# Mutating a minibinder against a cyanobacterial helix-turn-helix regulator

The target is a helix-turn-helix transcriptional regulator from Cyanophyceae, or possibly one domain of it.

Target sequence: MLNRLKEFADAKGLTAYALWKSTSLSEPTVYRLYKDPSLIPSGKVLEGLATAFPDTTPNDWLKFDRDAA

Starting binder sequence: SNNDDEDLKELRDDIQFFVDMIQDLSKDEEPKLTKSQIKALRNGFKNIARYAKKLFGLDFSREDSIFESYIRAGDYKNALKVFSRFLKKVMSQ

Backbone model:
Amino acid sequence: MLNRLKEFADAKGLTAYALWKSTSLSEPTVYRLYKDPSLIPSGKVLEGLATAFPDTTPNDWLKFDRDAA
Amino acid sequence: SNNDDEDLKELRDDIQFFVDMIQDLSKDEEPKLTKSQIKALRNGFKNIARYAKKLFGLDFSREDSIFESYIRAGDYKNALKVFSRFLKKVMSQ
Repeated sequence: MLNRLKEFADAKGLTAYALWKSTSLSEPTVYRLYKDPSLIPSGKVLEGLATAFPDTTPNDWLKFDRDAA
Repeated sequence: SNNDDEDLKELRDDIQFFVDMIQDLSKDEEPKLTKSQIKALRNGFKNIARYAKKLFGLDFSREDSIFESYIRAGDYKNALKVFSRFLKKVMSQ
């Protein structure tokens, strides 16, 4: 499982700053996740994403191994 | 080396993050900053200064002290101006 926050932000036309601002989370947490897909968001980060982007789901923020072939 | 290229990319990304942040916060004539925003600015200044010293041999400790003084005084307008000038100096490298 990987985070895809950069791809998610790019698809919405958001910079890393705009992504952080939208979630109201700490800067180090969101910024590290944005830059490193191997880092997994905490439940607090997932709640912040769901709150900031209510029409999106974890499938938009995370890459799962279901169809990784 | 690839490590220096990676450090330079990290520095450029960090600079762009804070350019965007300062532009947004400076829309207000008298900016009010949250604790999270202040912490981000303080950490960002120190990290970018560390990379600037590592990559370019530049010392921004005086600018950091001036920035910190404005932050502690609650003078966020001037703190953002100092940070902006600092970023421009690093970008000119």

All structures and effects described here are a structural model's predictions, plausible but not verified by measurement.

## Design 1: F17→L

The sequence containing F17→L is predicted to bind the target more loosely. In the parent sequence, F17 on helix 1 rests against target A16, Y17, W20, E27 and Y31. The mutant cannot be placed reliably on the target, perhaps because leucine is too small to cover this largely aromatic patch. F17 stays.

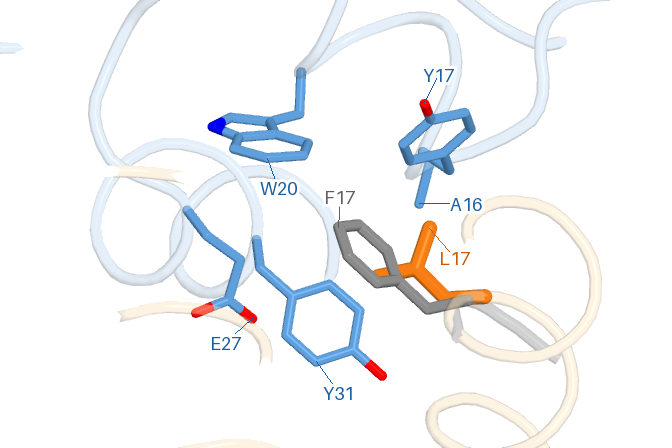
F17→L overlaid on the parent pose, with the old side chain gray, the new one orange, and target A16, Y17, W20, E27 and Y31 blue. Each close-up shows one of several predicted models, with close polar atoms joined by dashes; the discussion ignores those that don't recur across predictions.

## Design 2: M21→F + T34→S + R85→S

For M21→F + T34→S + R85→S, the predicted direction of binding is downward. Of the three original residues, only M21 on helix 1 steadily touches the target, at Y17 and W20. No dependable complex emerges. A rigid ring may fit worse than flexible methionine, though the loop mutation at 34 and the helix 4 mutation at 85 could contribute. All are dropped.

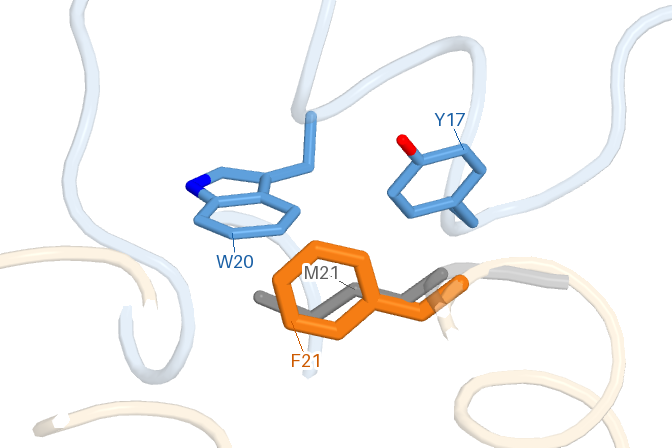
M21→F beside target Y17 and W20.

## Design 3: D14→M + M21→F + D24→I

When you put D14→M + M21→F + D24→I into the binder, predicted affinity falls. On the parent's helix 1, D14 hydrogen-bonds to target Y31 and pairs with K35, while D24 does likewise with target Y17 and K21. The mutant's placement is uncertain. Losing both carboxylates is a plausible cost, but cannot be separated from M21→F. The parent sequence stands.

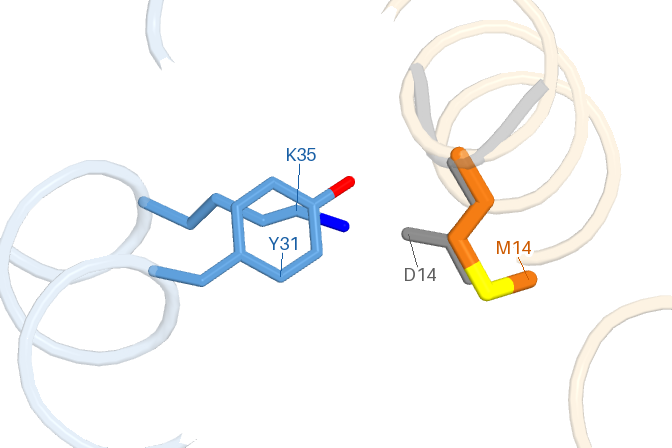
D14→M overlaid on the parent pose, with target Y31 and K35.

## Design 4: E10→L

The E10→L change is predicted to be neutral for binding. E10 on helix 1 forms a salt bridge with target K35, which leucine only grazes. That bridge appears dispensable, possibly because binder D14 pairs with the same lysine. The mutation is not kept.

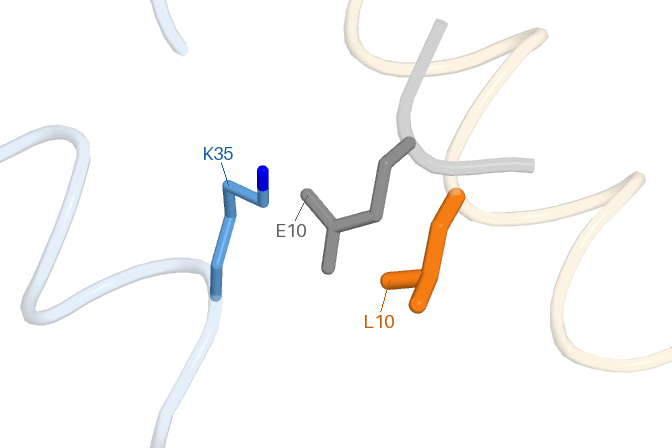
E10→L beside target K35.

## Design 5: Y51→L

Predicted affinity following Y51→L is maintained relative to the parent sequence. Neither residue at this helix 2 position steadily touches the target. Elsewhere, binder E10 gains packing against target K35 and binder D20 a hydrogen bond to target T15, while binder D13 loses its backbone bond to target Y31. The shifts bring no net benefit, and Y51 stays.

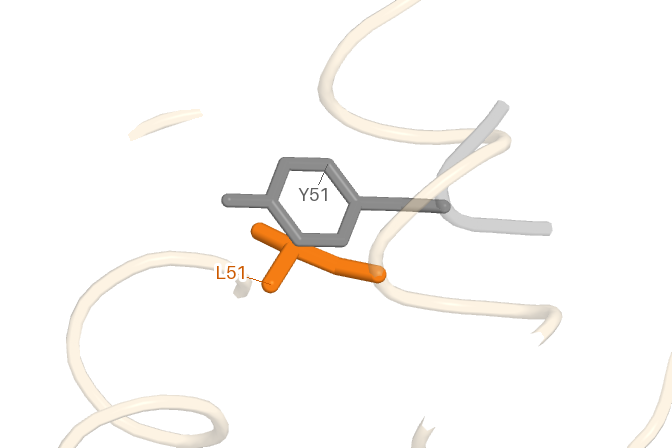
Y51→L, with no target residue near enough to draw.

## Design 6: M21→Y + D24→P

The sequence containing M21→Y + D24→P is expected to bind more loosely. The model finds no convincing bound arrangement. Proline cannot reproduce D24's polar bonds to target Y17 and K21 and may distort helix 1, while tyrosine may crowd methionine's place against target Y17 and W20. Both mutations are discarded.

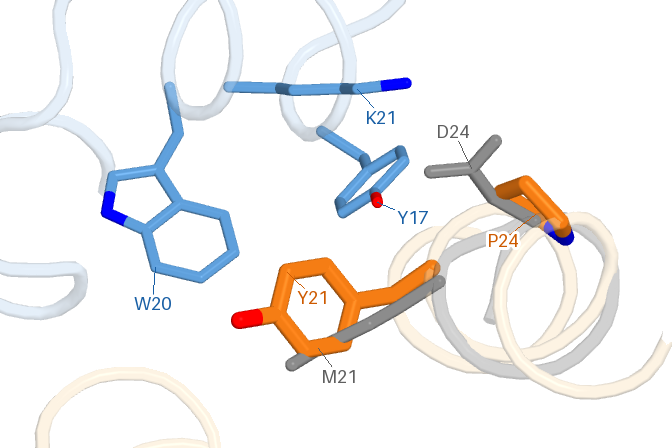
M21→Y + D24→P overlaid on the parent pose, with target Y17, W20 and K21.

## Design 7: Q37→Y

With Q37→Y, computed binding moves upward. Glutamine on helix 2 only brushes target W20, whereas tyrosine lies against both W20 and Y17 and hydrogen-bonds to the latter. A ring with a polar tip seems well matched to these two aromatic side chains. This design becomes the parent sequence.

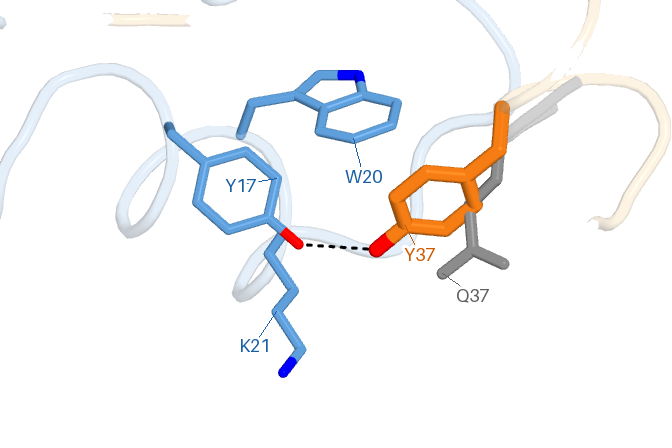
Q37→Y beside target Y17, W20 and K21.

## Design 8: Y51→L

When you put Y51→L into the new parent sequence, predicted affinity holds. Position 51 again makes no lasting target contact with either side chain, which suggests it lies outside the binding face. The mutation is left out.

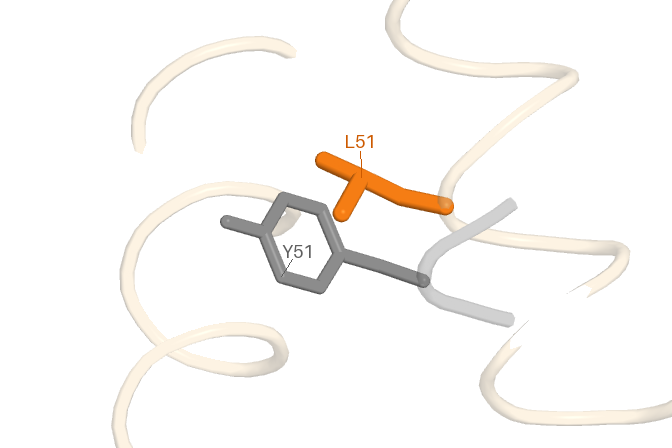
Y51→L, with no target residue within drawing range.

## Design 9: Y37→F

The Y37→F change hurts predicted binding. Phenylalanine still sits against target Y17 and W20 but lacks the hydroxyl that bonds to Y17. That group is the only difference, so packing alone probably does not explain tyrosine's advantage. Y37 stays.

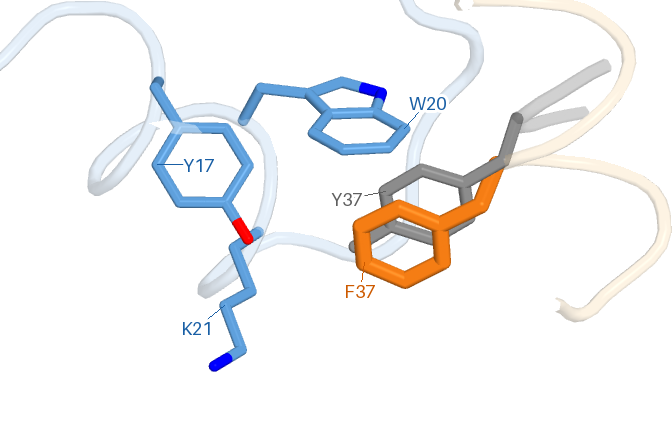
Y37→F beside target Y17, W20 and K21.

## Design 10: D14→I + S36→D

Modelled affinity following D14→I + S36→D stays about level with the parent sequence. I14 trades polar bonds to target Y31 and K35 for nonpolar contact with Y31. On helix 2, position 36 leaves target S26 and just skims W20. Binder E10 gains a hydrogen bond to target Y31, while binder K9 nears the similarly charged target K35. Gains and losses may cancel, and neither mutation is kept.

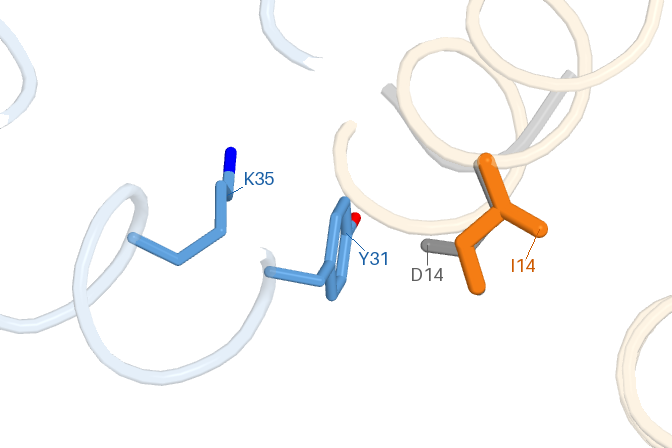
D14→I beside target Y31 and K35.

## Design 11: D13→L

The sequence containing D13→L is predicted to bind about as tightly as its parent. This helix 1 position hydrogen-bonds to target Y31 through the backbone, and the bond survives the swap, which probably explains the tolerance. D13 is retained.

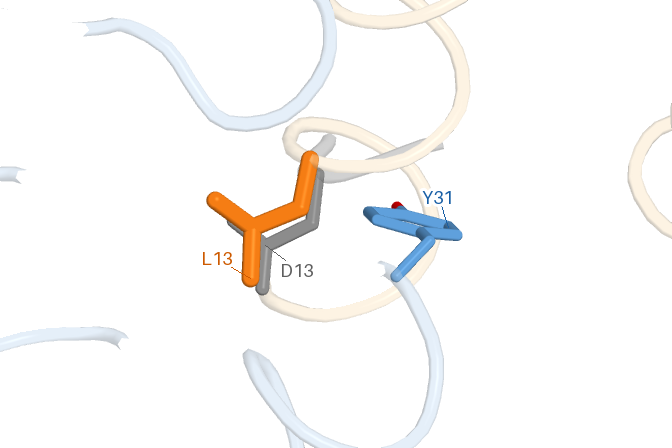
D13→L beside target Y31.

## Design 12: E10→D + D14→R + S36→R

For E10→D + D14→R + S36→R, the predicted direction of binding is sharply upward. D10 preserves the salt bridge to target K35. R14 gives up K35 to pair with target E27, and lies against Y31 while keeping a backbone bond to it.

Where S36 touches only target S26, R36 hydrogen-bonds to the backbone of target W20, T23 and L25, makes a further bond to T23, and rests against W20 and S24. Arginine's reach and multiple donors plausibly suit the carbonyls exposed where a target helix turns into a loop. No design isolates any of these mutations, so they share the credit. All three enter the parent sequence.

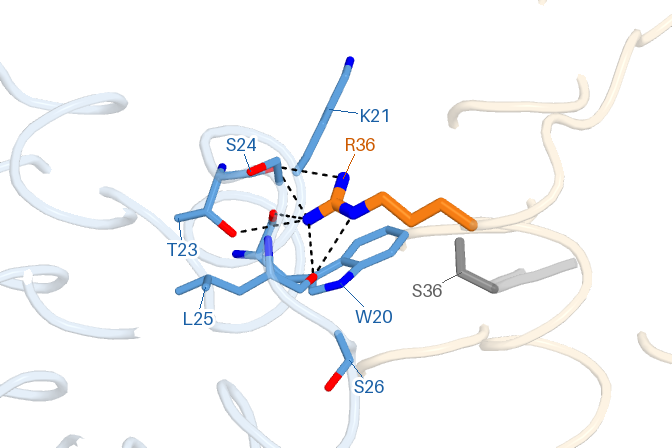
S36→R beside target W20, K21, T23, S24, L25 and S26.

## Design 13: D24→Y

When you put D24→Y into the binder, predicted affinity falls steeply. D24 nestles against target Y17, hydrogen-bonds to it and pairs with target K21. The mutant has no trustworthy binding geometry, and tyrosine's bulk, its lack of charge or both may be responsible. D24 stays.

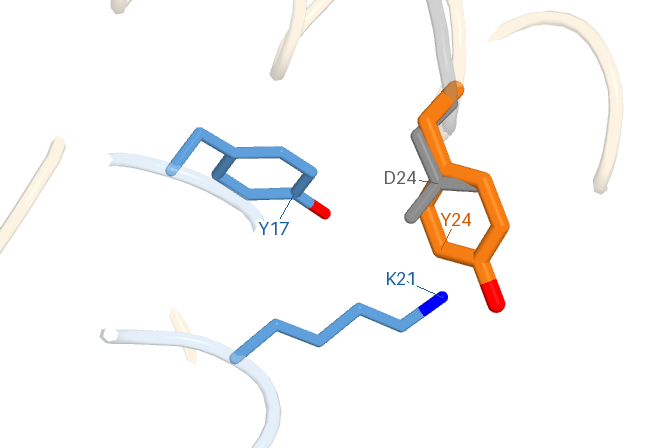
D24→Y overlaid on the parent pose, with target Y17 and K21.

## Design 14: Y37→H

The Y37→H change is computed to hurt binding. Histidine still touches target W20 but loses both the packing and the hydrogen bond with target Y17, and binder A40 loses contact with W20. The smaller ring seems unable to span both aromatics. The parent sequence is unchanged.

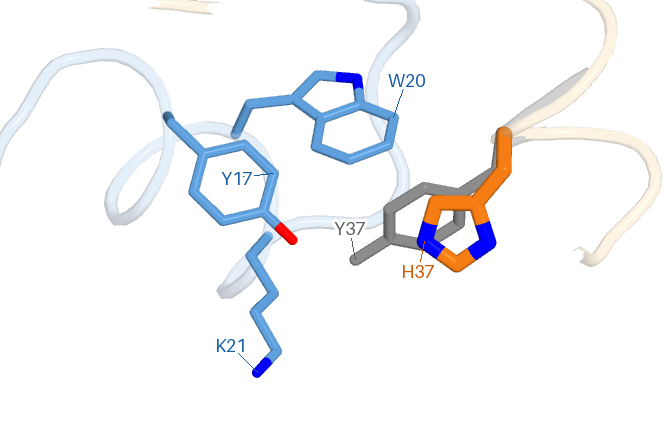
Y37→H beside target Y17, W20 and K21.

## Design 15: Y37→K + N43→H

Predicted affinity following Y37→K + N43→H decreases greatly relative to the parent sequence. The model cannot settle on a complex. Lysine removes the ring that meets target Y17 and W20, and might be repelled by target K21. N43 on helix 2 has no stable target contact, so position 37 is the likelier cause, though unproven. Neither mutation is kept.

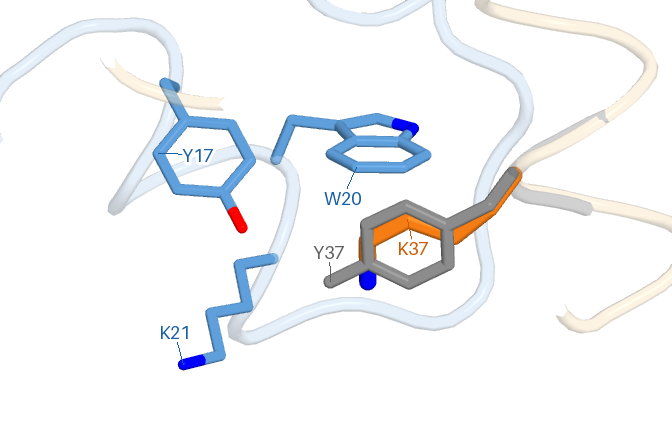
Y37→K overlaid on the parent pose, with target Y17, W20 and K21.

## Design 16: D20→E + F56→Y

The sequence containing D20→E + F56→Y is predicted to bind more tightly. D20 on helix 1 touches target Y17; the longer glutamate keeps that contact and also reaches target T15, adding packing and a hydrogen bond. Position 56 on helix 2 has no persistent target contact before or after, making E20 the likelier contributor, although it is not tested alone. The gain comes despite binder R14 losing its bridge to target E27 and binder Y37 its packing against target Y17. Both mutations are kept.

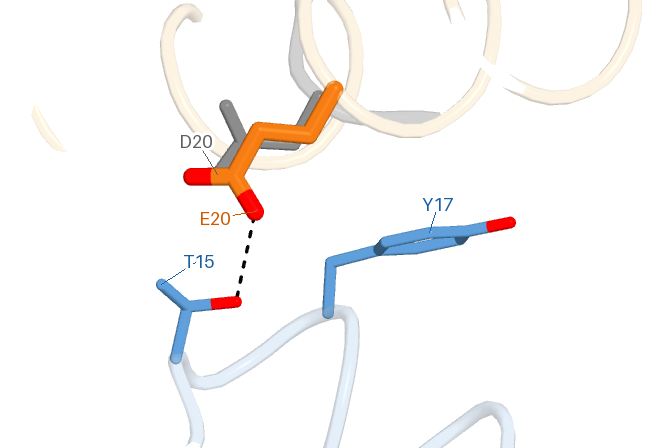
D20→E beside target T15 and Y17.

## The final design

Design 16 is the best overall, with a confidently modelled interface and far better predicted binding than the start. It carries E10→D + D14→R + D20→E + S36→R + Q37→Y + F56→Y.

Final binder sequence: SNNDDEDLKDLRDRIQFFVEMIQDLSKDEEPKLTKRYIKALRNGFKNIARYAKKLYGLDFSREDSIFESYIRAGDYKNALKVFSRFLKKVMSQ

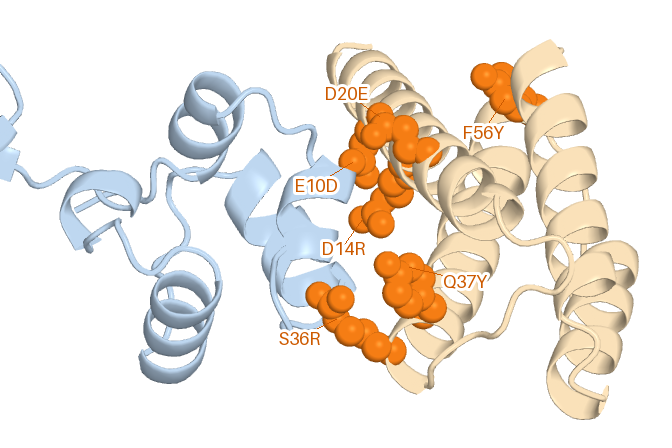
The whole final complex, with the target pale blue, the binder pale orange and side chains that differ from the start as orange spheres.

## What this target wants from a binder

The predictions favor a nonpolar core over target Y17, W20 and Y31, built from a broad ring at binder position 17, flexible methionine at 21 and tyrosine at 37, with A40 alongside. Tyrosine outperforms glutamine, phenylalanine and histidine at 37, although its only steady partner in the final model is target W20.

Around that core, they favor polar side chains of suitable reach: aspartate at 24 for target Y17 and K21, glutamate at 20 for target T15, and arginine at 36 for the backbone around target T23 and L25. Support for the last two comes from combined mutations. Binder positions 10, 13 and 14, near target Y31 and K35, are more forgiving, and leucine at 51 makes little difference.

The predictions disfavor shrinking binder F17, stripping the hydroxyl or ring from Y37, and replacing D24 with an uncharged residue. Rings at 21 are also suspect, though they are only tested alongside other mutations.